Biochemist: The target is the bacterial small ribosomal subunit protein uS5: MEINRDEFKEVVVNIGRVTKVVKGGRRFRFNALVVVGNKNGLVGFGLGKAKEVPDAIKKAVDDAFKNIIKVNVKGTTIAHDIEHKYNASKILLKPASEGTGVIAGGSARPVIELAGIKDILTKSLGSNNPYNVVRATIDALSRIKA

The starting antibody Fv, numbered sequentially along each chain, is: VH: QVQLVQSGAEVKKPGSSVKVSCKASGYDVSLYPMHWVRQAPGQGLEWIGYIDSYDGSTEYNQKFKDKATITADESTNTAYMELSSLRSEDTAVYYCAREQYTLLYWGQGTLVTVSS VL: DIQMTQSPSTLSASVGDRVTITCSASSSVYIVHWYQQKPGKAPKLLIYTTDKLESGVPARFSGSGSGTEFTLTISSLQPDDFATYYCHQSSGGLHTFGQGTKVEVK

In silico complex, binder last:
């Protein structure tokens, strides 16, 4: 058994509205960016698009469960410093002592929390585009060694 | 299940243009970056560029910046790459590939032959 | 642009051999991906994020490296493994493939 969805929490990181000009007027679509995680080293992200927000979220959740990665969590934190850049977004992650909490903002926080990390220092540099920040954070976490 | 199905082989004369299509199924084409990669006969893989899923922006290998134009059409769930001012050295198989952490899903390739 | 140089360009090997292919970057990169390609077929992802095995890829394939030096290893070459292999980097949103390494029967 690889994935039991009942053990996972889901966080909607971003909802965007996309307007398309078509013959006869405008049509709206919604983009959803979702992070899922079991707070025990398994985390993933997904994207969805639909005419209605609830449908976009459902699609993003289904997509996220196809993209689960394993994060090597050491106690309540990570084993070592790491940095990673995806497009114009850069993330720096540093271990922190028990009791520090998750020092992260914006779109990086749900990734870290749902991975099960309770104590960490982070810094986000460059673009704060939610998709790029989530990708940079997930990529950084996937590179943490045991 | 993600699948990418490309348009058929093309034979073109120098100076003309070609538009290769890549029809996606199993996901919405605008959600993830779609890349284009070429391979000349007997040669290695060469990255052309991509369209970014989140804002529709593009990035190109500098070599192809004035040669290739990458687009996507959400209504048909299809990505396109247009090559202009074709030369014989543009003869190659052209692949589309969808990014998932890296280039996981590939089209079957489209042979474009440029000859007099 | 970051250049990726593979070594060797061609490698002759027998079934059962341990095969190592290297990929050198002209400047430091965070991660490298590896692909296998057989004649007439699209490339197939083997290793992503330097050392992670793609689903359905045999465990005899492994990847390692950091900075400017990365390797793909086949622990015991099988008949299905005669093919061309490519490394790939994507730092900063710009993508570069190595020139390829052809693994052929000795």
């Amino acid at each position: 058994m690889e994935i039991n969805r009942d053990e996972f929490k889901e966080v909607v990181v971003n909802i965007g509205r996309v307007t398309k000009v078509v013959k006869g007027g405008r049509r709206f679509r919604f983009n959803a960016l979702v992070v899922v995680g079991n707070k025990n080293g398994l985390v993933g992200f997904g994207l969805g698009k639909a005419k209605e927000v609830p449908d976009a979220i459902k699609k993003a959740v289904d997509d996220a469960f196809k993209n689960i990665i394993k994060v090597n969590v050491k106690g309540t934190t990570i084993a070592h410093d790491i940095e990673h850049k995806y497009n114009a977004s850069k993330i720096l992650l540093k271990p922190a002592s028990e009791g520090t909490g998750v020092i992260a903002g914006g779109s990086a926080r749900p990734v870290i929390e749902l991975a099960g990390i309770k104590d960490i220092l982070t810094k986000s540099l460059g673009s704060n585009n939610p998709y790029n920040v989530v990708r940079a954070t997930i990529d950084a976490l996937s590179r943490i060694k045991a | 299940q993600v699948q990418l199905v490309q348009s058929g082989a093309e034979v073109k004369k120098p100076g003309s243009s070609v538009k290769v299509s890549c029809k996606a199924s199993g996901y919405d084409v605008s959600l993830y970056p779609m890349h284009w990669v070429r391979q000349a006969p007997g040669q290695g893989l060469e990255w052309i560029g991509y369209i970014d899923s989140y804002d529709g922006s593009t990035e190109y290998n500098q070599k192809f910046k004035d040669k290739a134009t990458i687009t996507a059409d959400e209504s048909t769930n299809t990505a396109y790459m247009e090559l202009s001012s074709l030369r014989s050295e543009d003869t190659a198989v052209y692949y589309c590939a969808r990014e998932q952490y890296t280039l996981l899903y590939w089209g079957q390739g489209t042979l474009v032959t440029v000859s007099s | 642009d970051i250049q990726m140089t593979q070594s060797p360009s061609t490698l002759s090997a027998s079934v059962g051999d341990r095969v190592t292919i290297t990929c050198s970057a002209s400047s430091s990169v965070y991660i490298v991906h590896w692909y296998q390609q057989k004649p007439g077929k699209a490339p197939k992802l083997l290793i992503y994020t330097t050392d992670k095995l793609e689903s359905g890829v045999p465990a005899r394939f492994s990847g390692s490296g950091s900075g400017t030096e990365f390797t793909l290893t086949i622990s015991s070459l099988q008949p299905d493994d005669f093919a061309t292999y490519y490394c790939h980097q994507s730092s900063g949103g710009l993508h570069t493939f190595g020139q390829g390494t052809k693994v052929e029967v000795k």

Structural biologist: All structures and binding effects here are computed, and none has been tested experimentally.

Biochemist: With L: and H: marking the antibody's light and heavy chains, and target residues unprefixed, would L: isoleucine 31 to aspartate give a firmer hold?

Structural biologist: No, a weaker one is predicted. L:Ile31, in CDR-L1, rests against His84 and Arg143. Aspartate might seem to suit an arginine, but this candidate has no reliable pose, perhaps because it loses nonpolar contact.

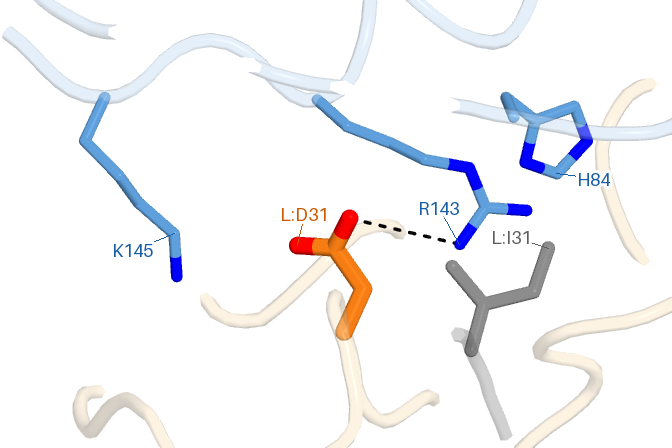
L: isoleucine 31 to aspartate near His84 and Arg143, with the old side chain gray, the new orange and target residues blue. These views use one predicted model apiece and draw its polar contacts as dashes; some don't hold up in repeat predictions, and the text doesn't count them.

Biochemist: Describe how H: tyrosine 101 to asparagine compares with the baseline, our best design so far.

Structural biologist: Predicted binding is weaker. This CDR-H3 tyrosine only grazes Arg135, which hardly explains why the pose becomes uncertain.

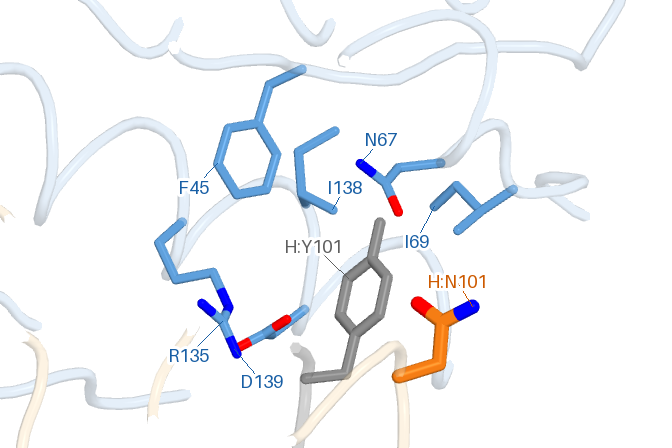
H: tyrosine 101 to asparagine near Ile69 and Arg135.

Biochemist: Is binding less or more avid with that substitution plus H: tyrosine 54 to phenylalanine?

Structural biologist: More avid in the model, so both enter the baseline. In CDR-H2, H:Tyr54 hydrogen-bonds to Asn14 and touches Asn129 and Tyr131; phenylalanine lies against Asn31, Leu47 and Tyr131. H:Asn101 brushes Ile69. The pose shifts, trading some hydrogen bonds for new ones from H:Asp52 to Tyr86 and H:Ser57 to Asn87. Shedding the hydroxyl may suit this partly hydrophobic patch, but phenylalanine is not tried alone.

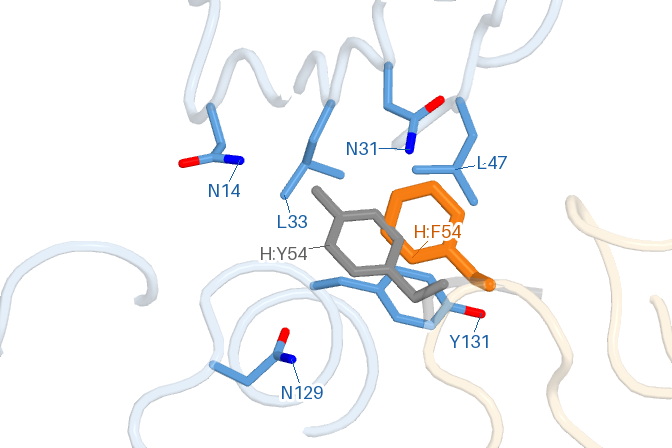
H: tyrosine 54 to phenylalanine near Asn31, Leu47 and Tyr131.

Biochemist: Would H: threonine 102 to leucine strengthen the hold?

Structural biologist: No, it should be far weaker, with no dependable pose. H:Thr102 makes no lasting target contact, so any cause may be indirect, such as an altered CDR-H3 shape.

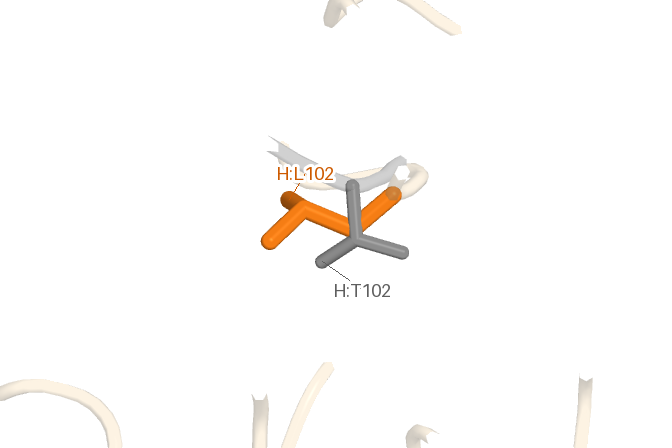
H: threonine 102 to leucine laid onto the earlier pose, with no target residue close enough to draw.

Biochemist: How does H: leucine 31 to tyrosine with H: tyrosine 32 to glutamine compare?

Structural biologist: Modelled binding is much weaker, and the placement is uncertain. In CDR-H1, H:Leu31 makes hydrophobic contact with Leu47, while H:Tyr32 hydrogen-bonds to Asp63 and Asn67. Either replacement could be responsible.

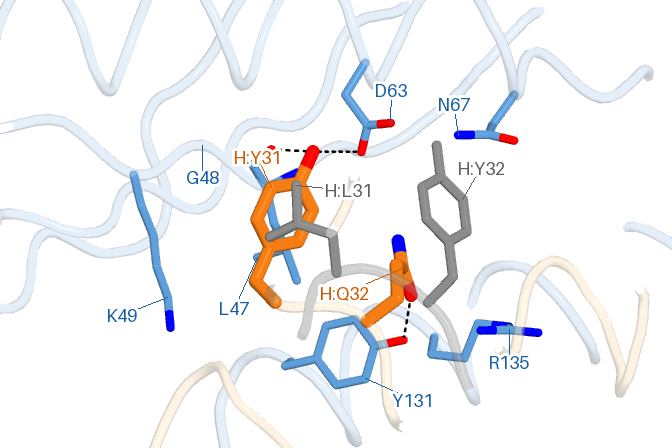
H: leucine 31 to tyrosine and H: tyrosine 32 to glutamine near Leu47, Asp63 and Asn67.

Biochemist: Is L: glycine 93 to serine less or more avid?

Structural biologist: Far more avid, by prediction, and it is kept. Glycine skims Lys85; serine lightly touches Lys85, Tyr86 and Asn87. Such faint contacts do not explain the gain, though replacing flexible glycine may steady CDR-L3.

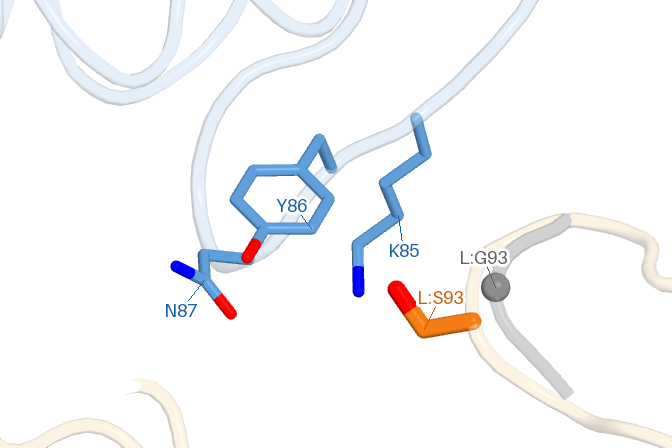
L: glycine 93 to serine beside Lys85, Tyr86 and Asn87.

Biochemist: Would L: serine 90 to aspartate hold more firmly?

Structural biologist: Yes, that is the prediction, and it joins the baseline. This CDR-L3 position exchanges a hydrogen bond to Arg143 for a salt bridge, plausibly benefiting from the opposite charges. H:Glu99 also no longer sits close to the like-charged Asp139.

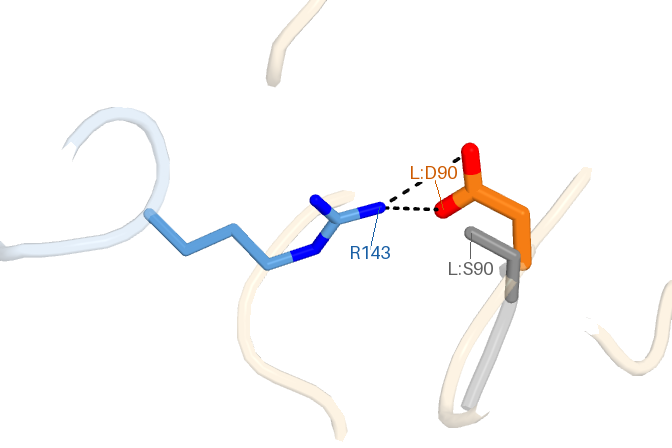
L: serine 90 to aspartate beside Arg143.

Biochemist: Describe H: serine 57 to isoleucine together with L: isoleucine 31 to aspartate.

Structural biologist: Computed binding is far weaker, with no trustworthy pose. The pair removes the hydroxyl that can bond to Asn87 and the nonpolar contact with Arg143, so blame cannot be assigned.

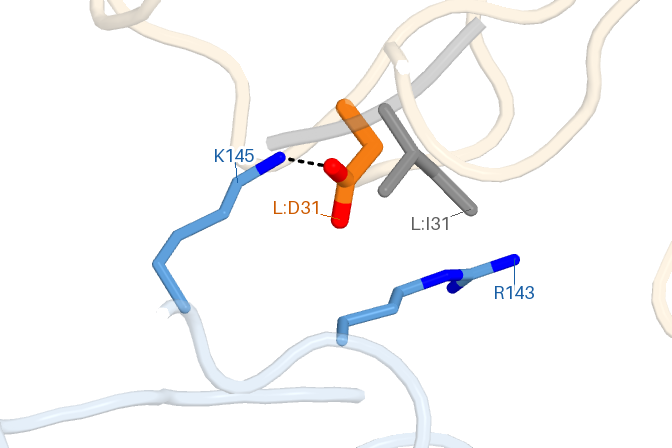
L: isoleucine 31 to aspartate near Arg143 and Lys145.

Biochemist: On this baseline, is L: isoleucine 31 to aspartate alone less or more avid?

Structural biologist: Far less avid in the prediction, again without a settled pose. Losing the isoleucine beside Arg143 appears sufficient, which leaves the effect of H:Ile57 unknown.

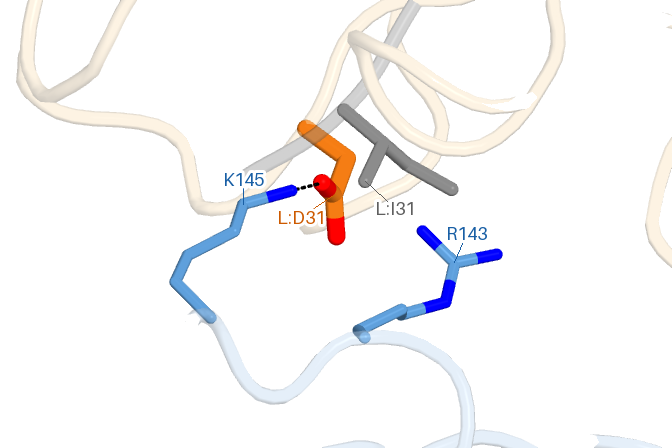
L: isoleucine 31 to aspartate, alone, near Arg143 and Lys145.

Biochemist: Would H: tyrosine 32 to asparagine tighten the grip?

Structural biologist: No, the modelled grip is much looser. Asparagine seems too short to reach Asp63 and Asn67, and merely brushes Arg135. The hydrogen bond from H:Gln100 to Asn67 disappears too.

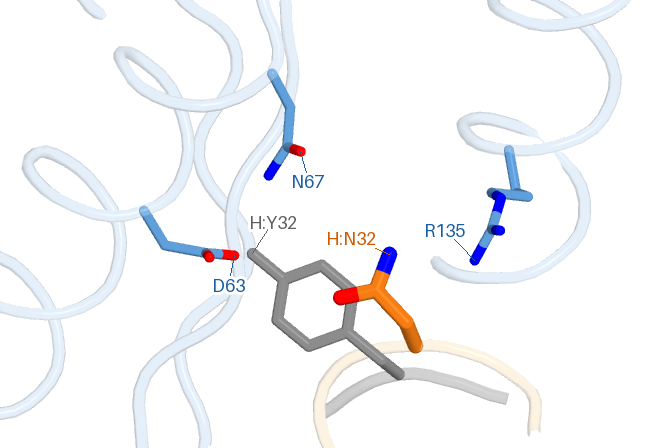
H: tyrosine 32 to asparagine near Asp63, Asn67 and Arg135.

Biochemist: How does H: proline 33 to aspartate compare?

Structural biologist: It is expected to bind far more weakly, and its pose is unresolved. Proline has only glancing contact with Tyr86 and Arg135. Its rigidity may support CDR-H1, or a charge may fit poorly here.

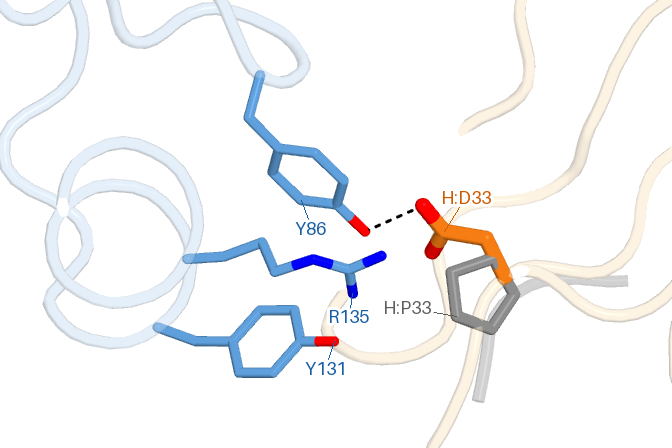
H: proline 33 to aspartate near Tyr86 and Arg135.

Biochemist: Is L: tyrosine 30 to histidine less or more avid?

Structural biologist: About equally avid in the model, so tyrosine stays. It lies against His80 and Ile82, and histidine retains only Ile82, suggesting that a smaller ring suffices.

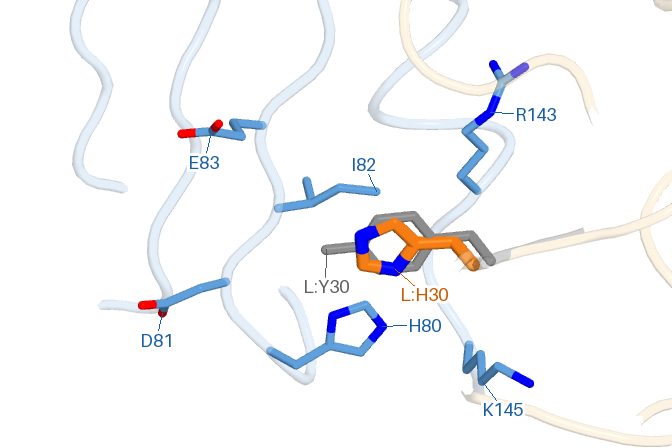
L: tyrosine 30 to histidine near His80 and Ile82.

Biochemist: Would H: tyrosine 50 to leucine with H: phenylalanine 54 to proline hold more firmly?

Structural biologist: No, far less firmly by prediction, with no convincing pose. Leucine cannot make tyrosine's hydrogen bond to Asn87. Proline removes the ring covering Asn31, Leu47, Lys49 and Tyr131, and may distort CDR-H2. Their effects cannot be separated.

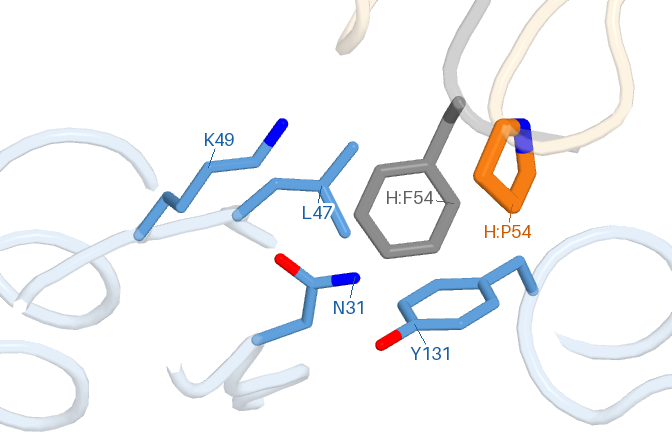
H: phenylalanine 54 to proline near Asn31, Leu47, Lys49 and Tyr131.

Biochemist: Describe L: serine 91 to tyrosine with L: glycine 92 to asparagine.

Structural biologist: Predicted binding is tighter, and both are carried forward. Serine has no stable contact, whereas tyrosine hydrogen-bonds to the Glu83 backbone and leans on Arg143. Glycine skims His84 and Lys85, whereas asparagine bonds to the Lys85 backbone. L:Asp90 adds a backbone hydrogen bond to Arg143, and L:Ser93 settles against Tyr86. The pair seems to exploit a strand's available backbone groups, though neither earns separate credit.

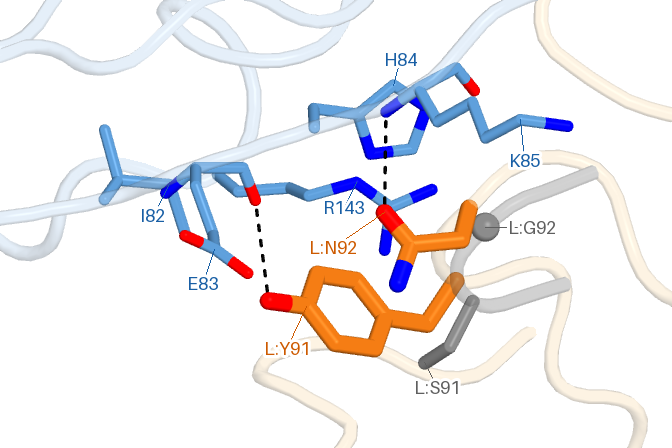
L: serine 91 to tyrosine and L: glycine 92 to asparagine near Glu83, Lys85 and Arg143.

Biochemist: Is H: tyrosine 32 to glutamine with L: isoleucine 31 to aspartate less or more avid?

Structural biologist: Much less avid, as computed. Glutamine keeps the bond to Asn67 but loses Asp63. Aspartate gives up Arg143 for a salt bridge with Lys145, which apparently cannot offset the combined losses.

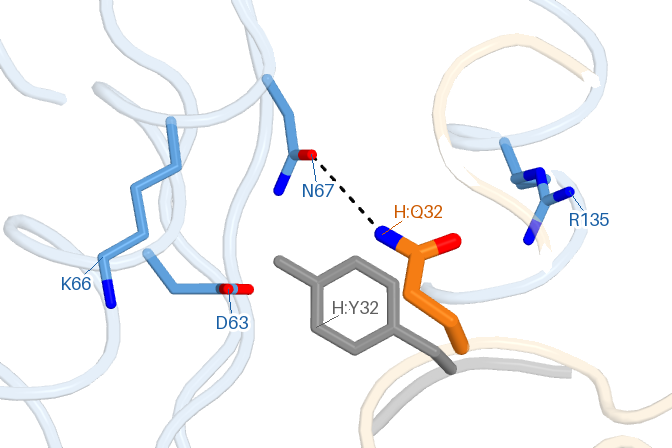
H: tyrosine 32 to glutamine near Asp63 and Asn67.

Biochemist: Would H: tyrosine 50 to glutamine with H: asparagine 101 to phenylalanine give a firmer hold?

Structural biologist: No, the predicted hold is about the same, and neither is kept. Position 50 switches its hydrogen bond from Asn87 to Tyr86. Where asparagine grazes Ile69, phenylalanine lies along Asn67, Ile68 and Ile69. Both changes may be neutral, or they may cancel.

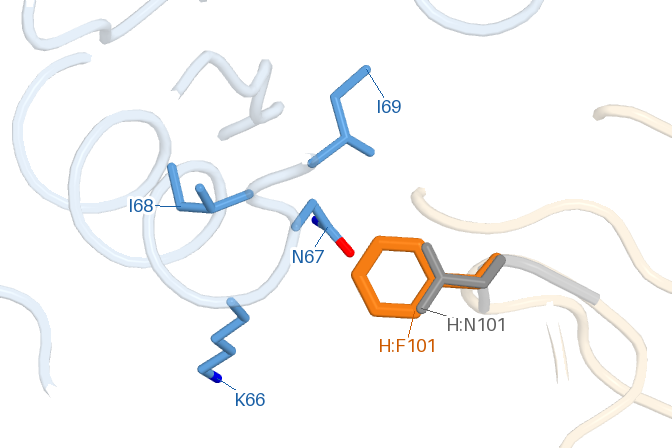
H: asparagine 101 to phenylalanine near Asn67, Ile68 and Ile69.

Biochemist: How does L: isoleucine 31 to leucine compare?

Structural biologist: It is modelled to bind about as the baseline does, so isoleucine remains. Both rest against Arg143, suggesting that nonpolar bulk matters more than branching.

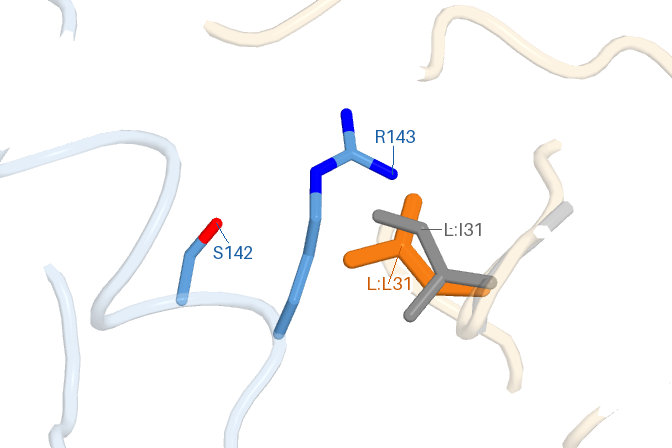
L: isoleucine 31 to leucine near Ser142 and Arg143.

Biochemist: Which design is best overall?

Structural biologist: The one with H:Phe54, H:Asn101, L:Asp90, L:Tyr91, L:Asn92 and L:Ser93. It is predicted to bind far better than the start, with a confidently modelled interface: VH: QVQLVQSGAEVKKPGSSVKVSCKASGYDVSLYPMHWVRQAPGQGLEWIGYIDSFDGSTEYNQKFKDKATITADESTNTAYMELSSLRSEDTAVYYCAREQNTLLYWGQGTLVTVSS VL: DIQMTQSPSTLSASVGDRVTITCSASSSVYIVHWYQQKPGKAPKLLIYTTDKLESGVPARFSGSGSGTEFTLTISSLQPDDFATYYCHQDYNSLHTFGQGTKVEVK

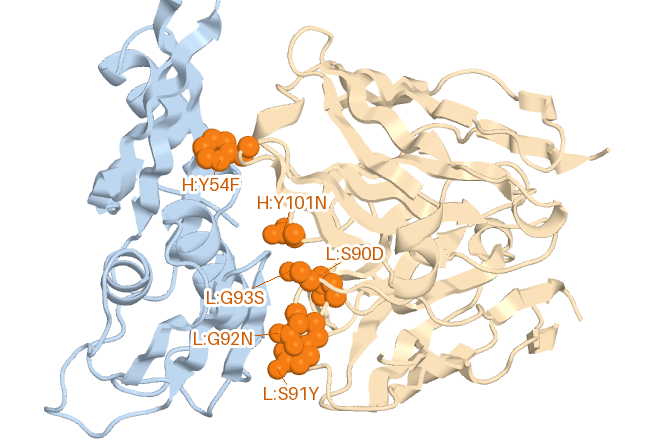
The final complex, with the target pale blue, the binder pale orange and changed side chains as orange spheres.

Biochemist: What does this target want from a binder?

Structural biologist: The predictions favor surrounding Arg143 with aspartate at L:90 and an aliphatic side chain at L:31. They favor serine over glycine at L:93, and L:Tyr91 with L:Asn92 to hydrogen-bond to the Glu83 and Lys85 backbone. On the heavy chain, they favor H:Tyr32 bridging Asp63 and Asn67, and H:Phe54, in combination with H:Asn101, covering Leu47 and Tyr131. H:Glu59, H:Glu74 and H:Glu99 supply salt bridges to Lys85, Lys49 and Arg135, though their value is untested.

The models argue against aspartate at L:31 or H:33, smaller amides at H:32 and leucine at H:102. A nearby positive charge on the target is not reason enough to add an acid.